User: The target is conserved virulence factor B from Bacteroidota, possibly a single domain of it.

Target sequence: MTGYVKNIREDMGLDLSLQKIGIQHLVDTTDKVLDYLQKNEGVLALTDDSTPEEIKKKLNMSKKAFKKSIGILYKQRMIRIEKDGVYLV

Starting minibinder: DEEDEELDEEILHMIAYLLFIRVGRRAAREVKNPEARKELVKVFLELFREIEKKKNPNDFTEFIRKFYRAVRRVLRSQ

The two are predicted to dock like this:
């Protein structure tokens, strides 16, 4: 995996500084969403209107992290967001 | 403002890159058929090399989606 860290450095400067800014946490929460979708028939029955308790129960993450993670996946065109939940594309 | 939180397209690309690595590692752990695992590793490495050839891989999302669909198909069949 050393080559991946070096490529980040070339694009973003020092690779160790990227680790300090909490990017790993956001990658972790985004991967949690993706993993849940993969293992749950491509469906996650959570929305922007879901309570923090519902989100914590299903995904063990904060509502803020959830909203950021689905935003990232949406921009990457990996999901669609519907009124009743989040779906793998 | 939202641009301050998403101001770096470079950060978004880096997150996508790290996510791609995470998906590949998870596939390696969870795909049990050795021949399917070998094939997924080949696909992962080919896609990774394509990403590294591009100085700024704007088509990154397509690579991640393609790989993820292949992993998903294999996991459903086991």
């Amino acid at each position: 995996m050393t080559g991946y860290v070096k490529n980040i450095r070339e694009d973003m400067g020092l690779d160790l500084s990227l680790q300090k800014i909490g990017i790993q946490h956001l990658v972790d929460t985004t991967d949690k969403v993706l993993d849940y979708l993969q293992k749950n028939e491509g469906v996650l029955a959570l929305t922007d209107d879901s309570t923090p308790e519902e989100i914590k129960k299903k995904l063990n993450m904060s509502k803020k992290a959830f909203k950021k993670s689905i935003g990232i996946l949406y921009k990457q065109r990996m999901i669609r967001i519907e009124k009743d939940g989040v779906y793998l594309v | 403002d939202e641009e301050d939180e998403e101001l770096d397209e470079e950060i978004l690309h880096m997150i996508a890159y790290l996510l791609f690595i995470r998906v590949g590692r998870r596939a390696a752990r969870e795909v049990k058929n050795p021949e399917a695992r070998k094939e997924l590793v080949k696909v992962f490495l080919e896609l990774f090399r394509e990403i590294e050839k591009k100085k700024n891989p704007n088509d990154f999302t397509e690579f991640i989606r393609k790989f993820y669909r292949a992993v998903r198909r294999v996991l459903r069949s086991q």

All structures and binding outcomes here come from computation, not measurement.

How does changing binder isoleucine 15 to leucine and phenylalanine 48 to histidine stack up against the starting design?

Reply: It is predicted to fall behind. Leu15 keeps target Ile23 and Ile72 but loses Val27, His48 gives up target Tyr4, and the binder shifts. Either loss could matter. The starting design remains the current lead until a candidate beats it.

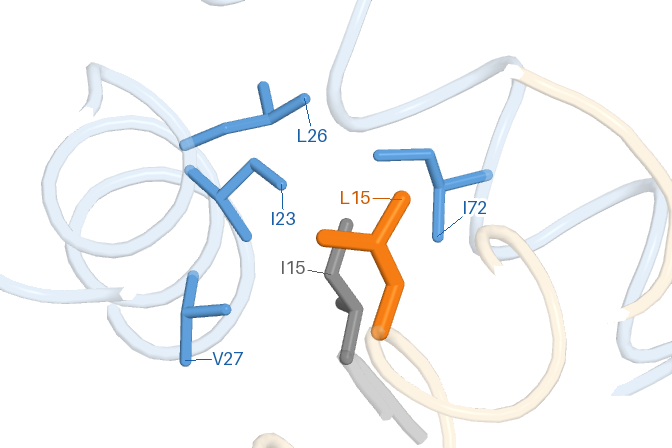
Isoleucine 15 to leucine, with the old side chain gray, the new one orange, and target Ile23, Leu26, Val27 and Ile72 blue. Dashes in these pictures mark polar contacts in a single prediction; the description keeps to bonds found in a majority of the models.

User: With isoleucine 15 to phenylalanine and threonine 61 to glutamine, is binding tighter or looser?

Reply: Much looser, by prediction. Ile15 lay against target Ile23, Val27 and Ile72, and Thr61 against target Arg77. This candidate cannot be placed reliably, so crowding by the larger side chains is only a guess.

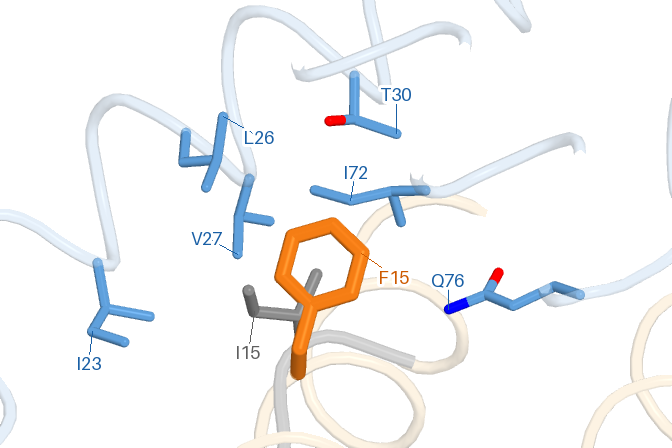
Isoleucine 15 to phenylalanine, overlaid on the earlier pose, with target Ile23, Val27 and Ile72.

User: What is expected from glutamate 30 to alanine and phenylalanine 48 to leucine?

Reply: Diminished binding is expected. Ala30 escapes the like charge of target Asp35 but sacrifices a salt bridge to Lys39. Leu48 loses target Tyr4, and the binder moves. Neither change can be blamed separately.

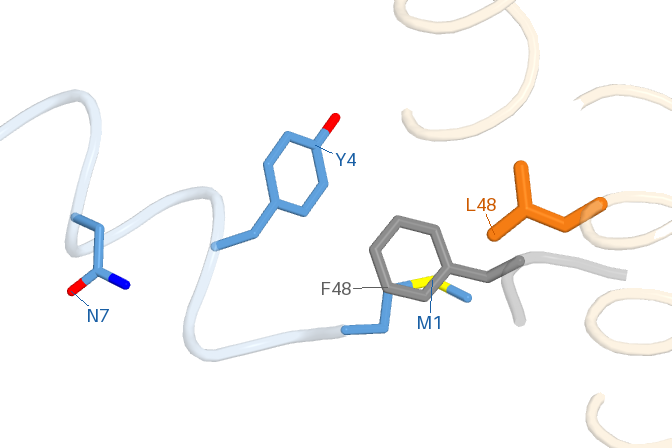
Phenylalanine 48 to leucine, with target Met1, Tyr4 and Asn7.

User: How does glutamate 5 to tyrosine with isoleucine 21 to methionine compare with the current lead?

Reply: Roughly level in the predictions, so neither is kept. The binder's loop residue Glu5 only grazed target Lys68, and Tyr5 finds no lasting partner. Binder position 21 has none before or after.

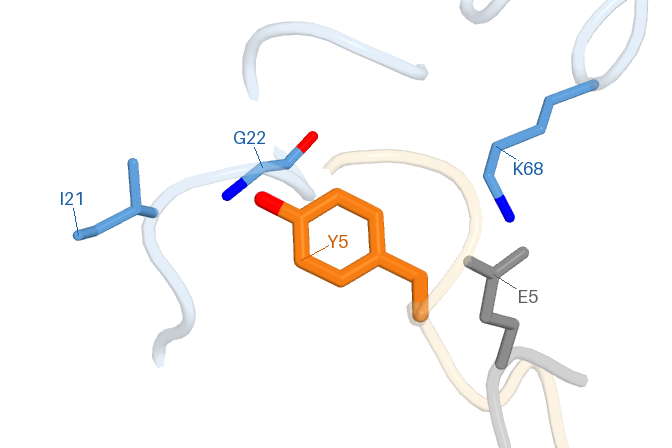
Glutamate 5 to tyrosine, overlaid on the new pose, with target Ile21, Gly22 and Lys68.

User: Does threonine 61 to serine tighten or loosen binding?

Reply: It tightens predicted binding. On the binder's third helix, Thr61 rested against target Arg77. Ser61 instead hydrogen bonds to the backbone of target Gln76 and touches Met78. Shedding a methyl group may let the hydroxyl reach that backbone as the binder resettles. This becomes the current lead.

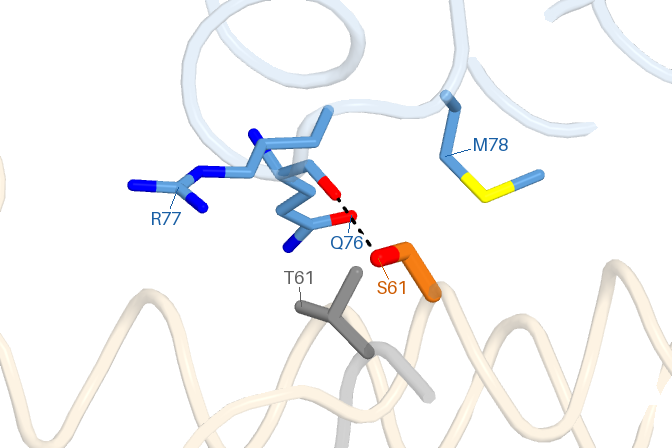
Threonine 61 to serine, with target Gln76, Arg77 and Met78.

User: What should leucine 7 to arginine do?

Reply: It is expected to weaken binding. The binder's loop residue Leu7 lay against target Ile72, whereas Arg7 holds no stable contact and the pose changes. A charged side chain probably suits that hydrophobic spot poorly.

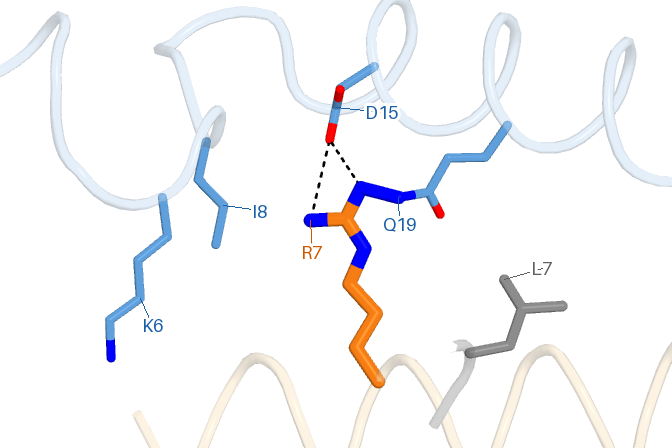
Leucine 7 to arginine, overlaid on the new pose, with target Lys6, Ile8, Asp15 and Gln19.

User: Where does aspartate 8 to glutamate with isoleucine 11 to leucine stand?

Reply: Behind the current lead, as modelled. Glu8 gains a salt bridge to target Lys75, but Leu11 only brushes target Ile23, which Ile11 pressed against. The binder shifts, and its Leu7 and Ile15 lose hydrophobic contacts, which may outweigh the new bridge.

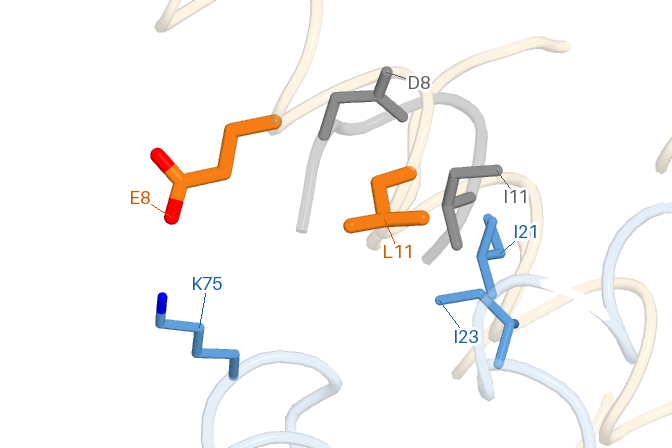
Isoleucine 11 to leucine and aspartate 8 to glutamate, with target Ile21, Ile23 and Lys75.

User: Is binding tighter or looser with proline 57 to leucine and asparagine 58 to aspartate?

Reply: Tighter, the predictions say. Neither old residue engaged the target consistently. In an adjusted pose, Leu57 meets target Gln76 and Asp58 forms a salt bridge with target Arg77. These plausibly anchor the start of the third helix, though their separate shares are unknown. Both join the current lead.

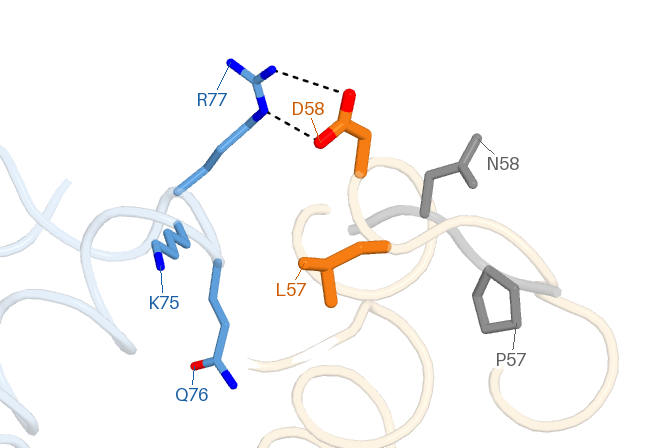
Proline 57 to leucine and asparagine 58 to aspartate, overlaid on the new pose, with target Lys75, Gln76 and Arg77.

User: What is the expected outcome of leucine 19 to asparagine and arginine 25 to lysine?

Reply: Improved binding is predicted. On the first helix, Leu19 leaned on target Thr30 and Asp31, both polar. Asn19 hydrogen bonds to target Thr30 and the backbone of Val27, and touches Leu34. Binder position 25 has no regular partner either way, so Asn19 is the likelier contributor, though it is not tested alone. Both changes carry forward.

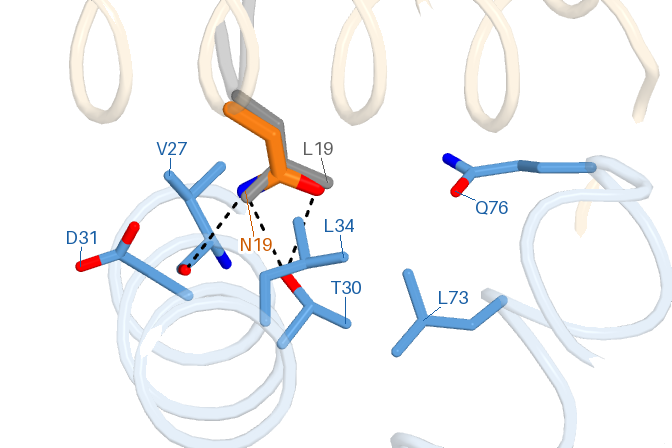
Leucine 19 to asparagine, with target Val27, Thr30, Asp31 and Leu34.

User: How does leucine 18 to alanine with arginine 22 to asparagine stack up?

Reply: Far behind the current lead in predicted binding. Ala18 still touches target Val27. Arg22 hydrogen bonded to target Gln24, formed a salt bridge with Asp28 and lay along Val27 and Asp31. In the shifted pose, Asn22 retains only Asp31.

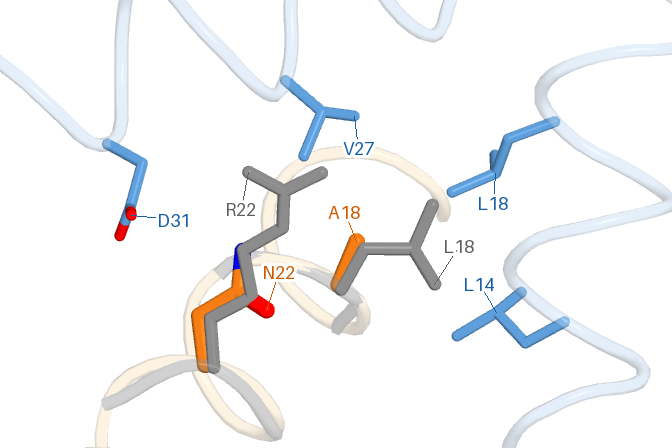
Arginine 22 to asparagine and leucine 18 to alanine, overlaid on the new pose, with target Leu14, Leu18, Val27 and Asp31.

User: Does arginine 22 to asparagine alone bind more tightly or more loosely than the current lead?

Reply: Far more loosely, as computed. Asn22 again keeps only target Asp31, and binder Asn19 loses its bond to the backbone of target Val27. This change suffices for a large loss, probably because a short, neutral amide lacks arginine's reach and its attraction to target Asp28.

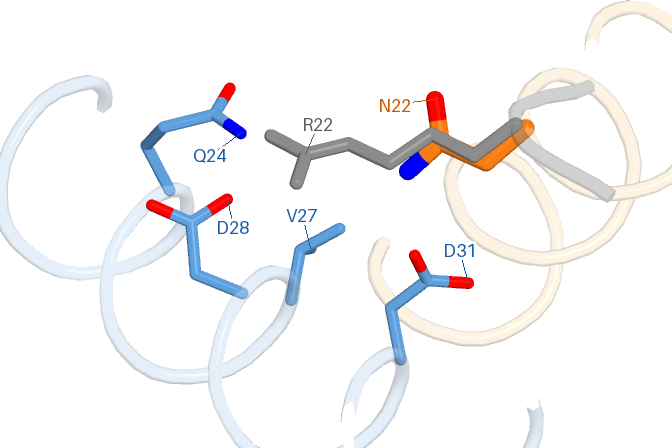
Arginine 22 to asparagine, with target Gln24, Val27, Asp28 and Asp31.

User: What is expected of leucine 18 to methionine and arginine 72 to glutamine?

Reply: Greatly diminished binding is predicted. Met18 preserves the contact with target Val27. Gln72 keeps target Gln38 but loses Glu41, and binder Ala16 leaves target Gln76. Removing a positive charge near Glu41 may hurt, but these modest differences do not fully explain the drop.

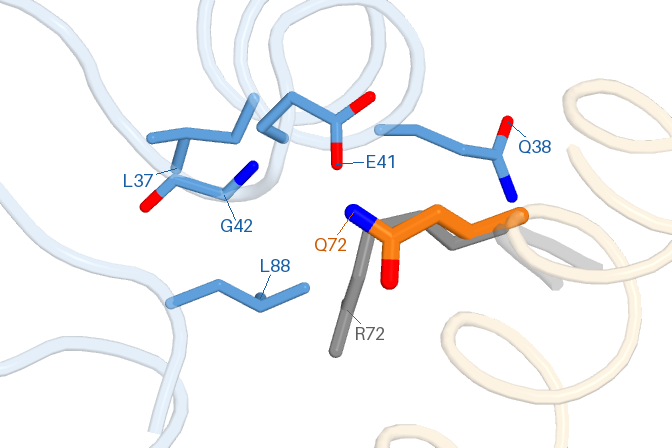
Arginine 72 to glutamine, with target Gln38, Glu41 and Leu88.

User: How does methionine 14 to serine compare?

Reply: About level in predicted binding, and it is not kept. Met14 touched target Ile23, while Ser14 touches target Leu18. Other contacts come and go, suggesting that this position does not need a large hydrophobic side chain.

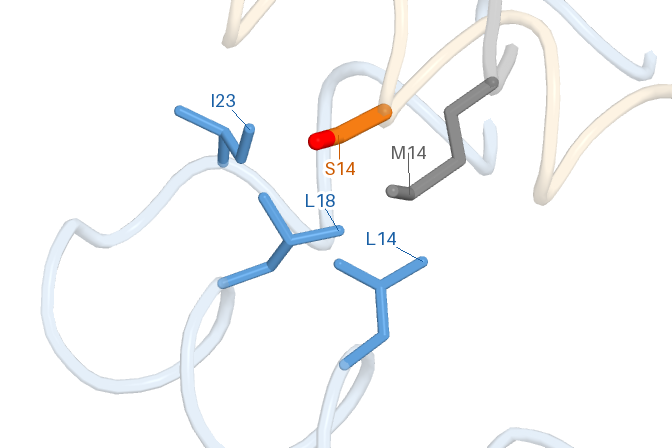
Methionine 14 to serine, with target Leu14, Leu18 and Ile23.

User: Do asparagine 19 to isoleucine and valine 71 to threonine tighten or loosen binding?

Reply: They loosen modelled binding greatly. Ile19 touches target Thr30, but its side chain cannot make asparagine's hydrogen bonds. Thr71 loses a faint contact with target Gln38. The binder also moves, breaking the bond from its Ser61 to target Gln76, so lost hydrogen bonding is a plausible cause.

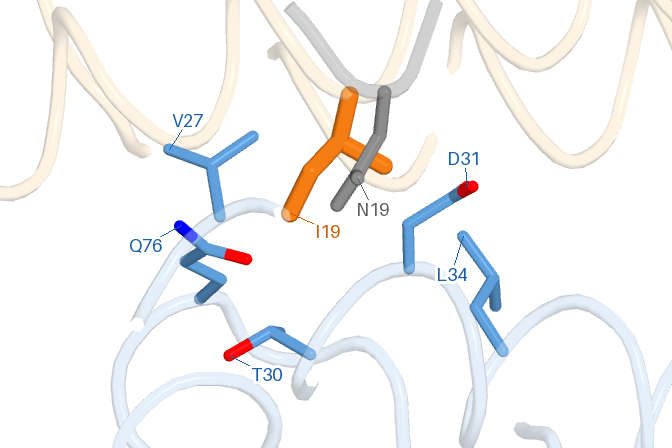
Asparagine 19 to isoleucine, overlaid on the new pose, with target Val27, Thr30 and Leu34.

User: What should follow from asparagine 19 to leucine and arginine 22 to asparagine?

Reply: Much weaker binding is expected. Leu19 returns to target Thr30 and Asp31 without hydrogen bonds, and Asn22 loses target Gln24, Val27 and Asp28. Since Asn22 is so costly alone, this says little about Leu19.

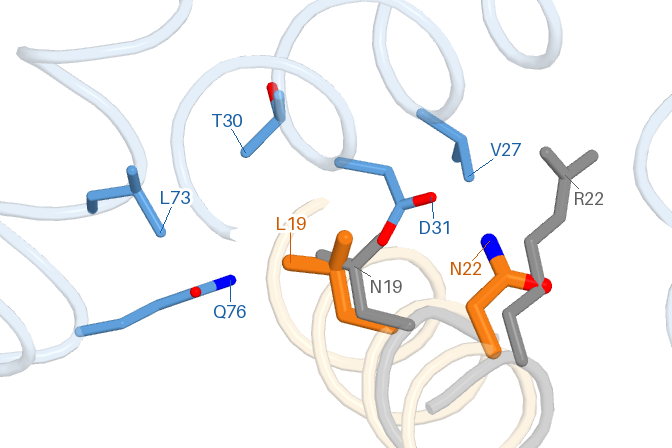
Asparagine 19 to leucine and arginine 22 to asparagine, overlaid on the new pose, with target Val27, Thr30 and Asp31.

User: Where does asparagine 19 to arginine with aspartate 58 to glutamate stand?

Reply: Far behind the current lead, by prediction. Arg19 hydrogen bonds to target Thr30 and Gln76 and pairs with Asp31, but gives up the Val27 backbone. Glu58 loses the salt bridge to target Arg77 despite keeping its charge. The binder shifts, so the longer side chains may fit poorly overall, however attractive Arg19 looks locally.

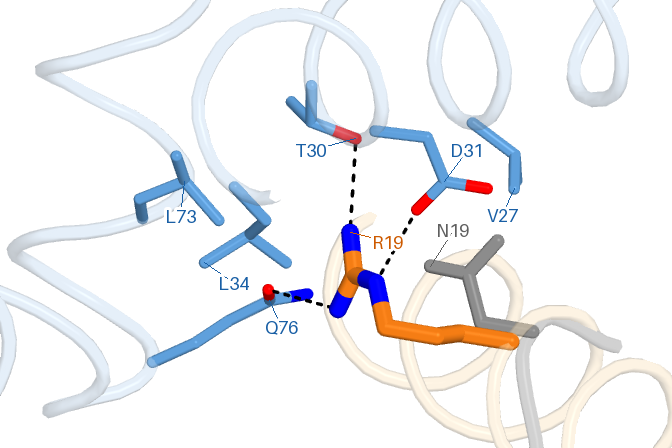
Asparagine 19 to arginine, overlaid on the new pose, with target Thr30, Asp31 and Gln76.

User: Is binding tighter or looser with arginine 22 to asparagine and arginine 76 to lysine?

Reply: Much looser in the predictions. Binder Lys76 preserves the salt bridge to target Glu41, though with less packing. Asn22 is again left with only target Asp31, which could account for the decline.

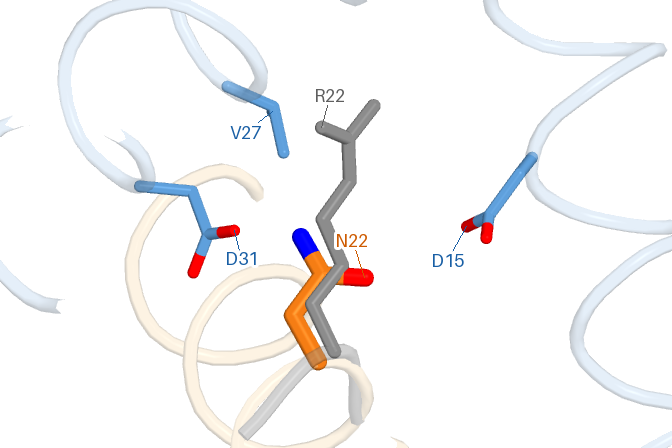
Arginine 22 to asparagine, overlaid on the new pose, with target Asp15, Val27 and Asp31.

User: What is the outlook for arginine 22 to asparagine with phenylalanine 48 to alanine?

Reply: Sharply reduced binding is predicted. Asn22 merely skims target Val27 and Asp31. Binder Phe48 has no persistent target contact in the current lead, nor does Ala48, so the missing arginine is the likelier cause.

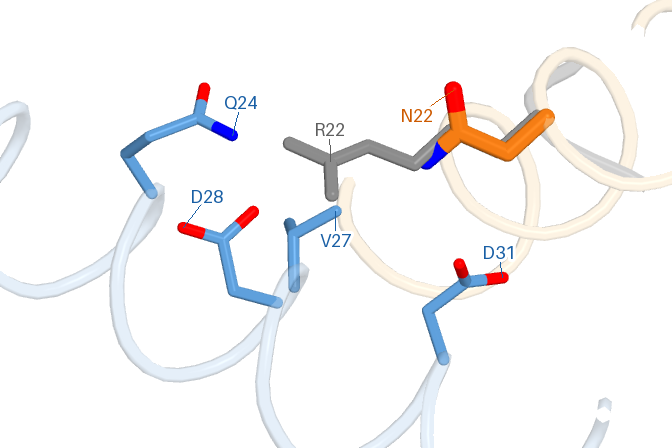
Arginine 22 to asparagine, with target Gln24, Val27, Asp28 and Asp31.

User: How does arginine 26 to glutamine with arginine 72 to tryptophan stack up?

Reply: It is predicted to trail far behind. Gln26 loses the salt bridges to target Asp31 and Asp35. Trp72 leaves target Glu41, settles against Leu34, Gln38 and Leu88, and hydrogen bonds to Gln38 as the binder shifts. The added packing apparently cannot replace the positive charges, though neither change is isolated.

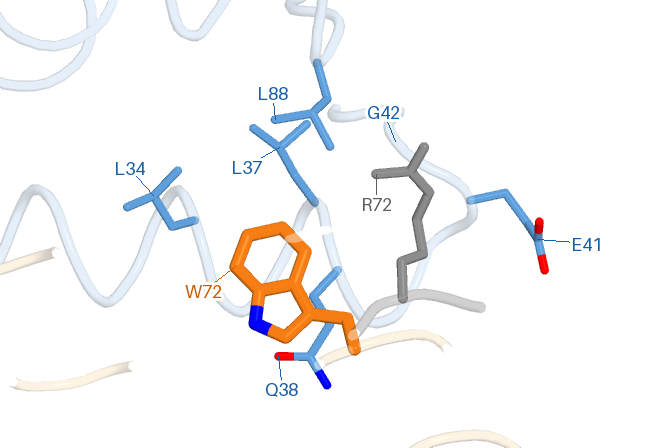
Arginine 72 to tryptophan, with target Leu34, Gln38, Glu41 and Leu88.

User: Which design comes out best overall?

Reply: The one combining threonine 61 to serine, proline 57 to leucine, asparagine 58 to aspartate, leucine 19 to asparagine and arginine 25 to lysine. It is predicted to bind far better than the start, with a confidently modelled interface.

Final sequence: DEEDEELDEEILHMIAYLNFIRVGKRAAREVKNPEARKELVKVFLELFREIEKKKNLDDFSEFIRKFYRAVRRVLRSQ

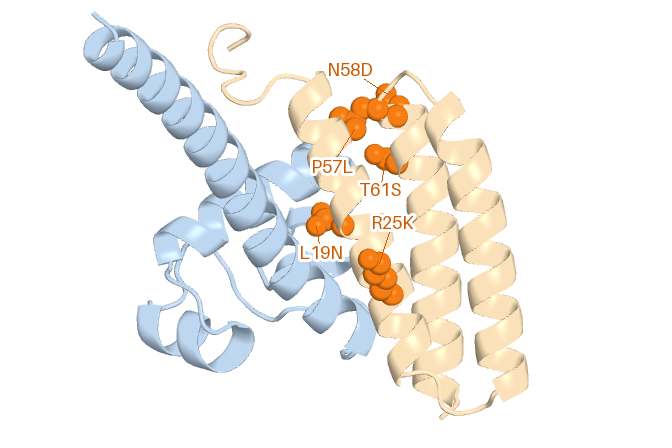
The final complex, with the target pale blue, the binder pale orange and side chains that differ from the start as orange spheres.

User: What does this target want from a binder?

Reply: The predictions favor long, positive side chains on the first helix facing target Asp28, Asp31 and Asp35. Binder Arg22 has the clearest support, while the evidence for Arg26 comes from a paired change. Nearby, they favor a compact hydrogen bonding residue, Asn19, against target Thr30. Binder Leu7, Leu12 and Ile15 cover the hydrophobic patch around target Ile72, whereas position 14 tolerates serine.

On the third helix, they favor a small hydroxyl at Ser61 for the backbone of target Gln76, with the pair Leu57 and Asp58 facing target Gln76 and Arg77. Further along, binder Tyr68 covers target Leu34 and Met78, although no candidate tests it, and binder Arg72 and Arg76 meet target Glu41.

The predictions argue against asparagine at binder position 22 and arginine at 7. With less certainty, because the changes come in pairs, they also disfavor replacing Ile15, putting a hydrophobic or long side chain at 19, lengthening Asp58, and removing the positive charge at 26 or 72.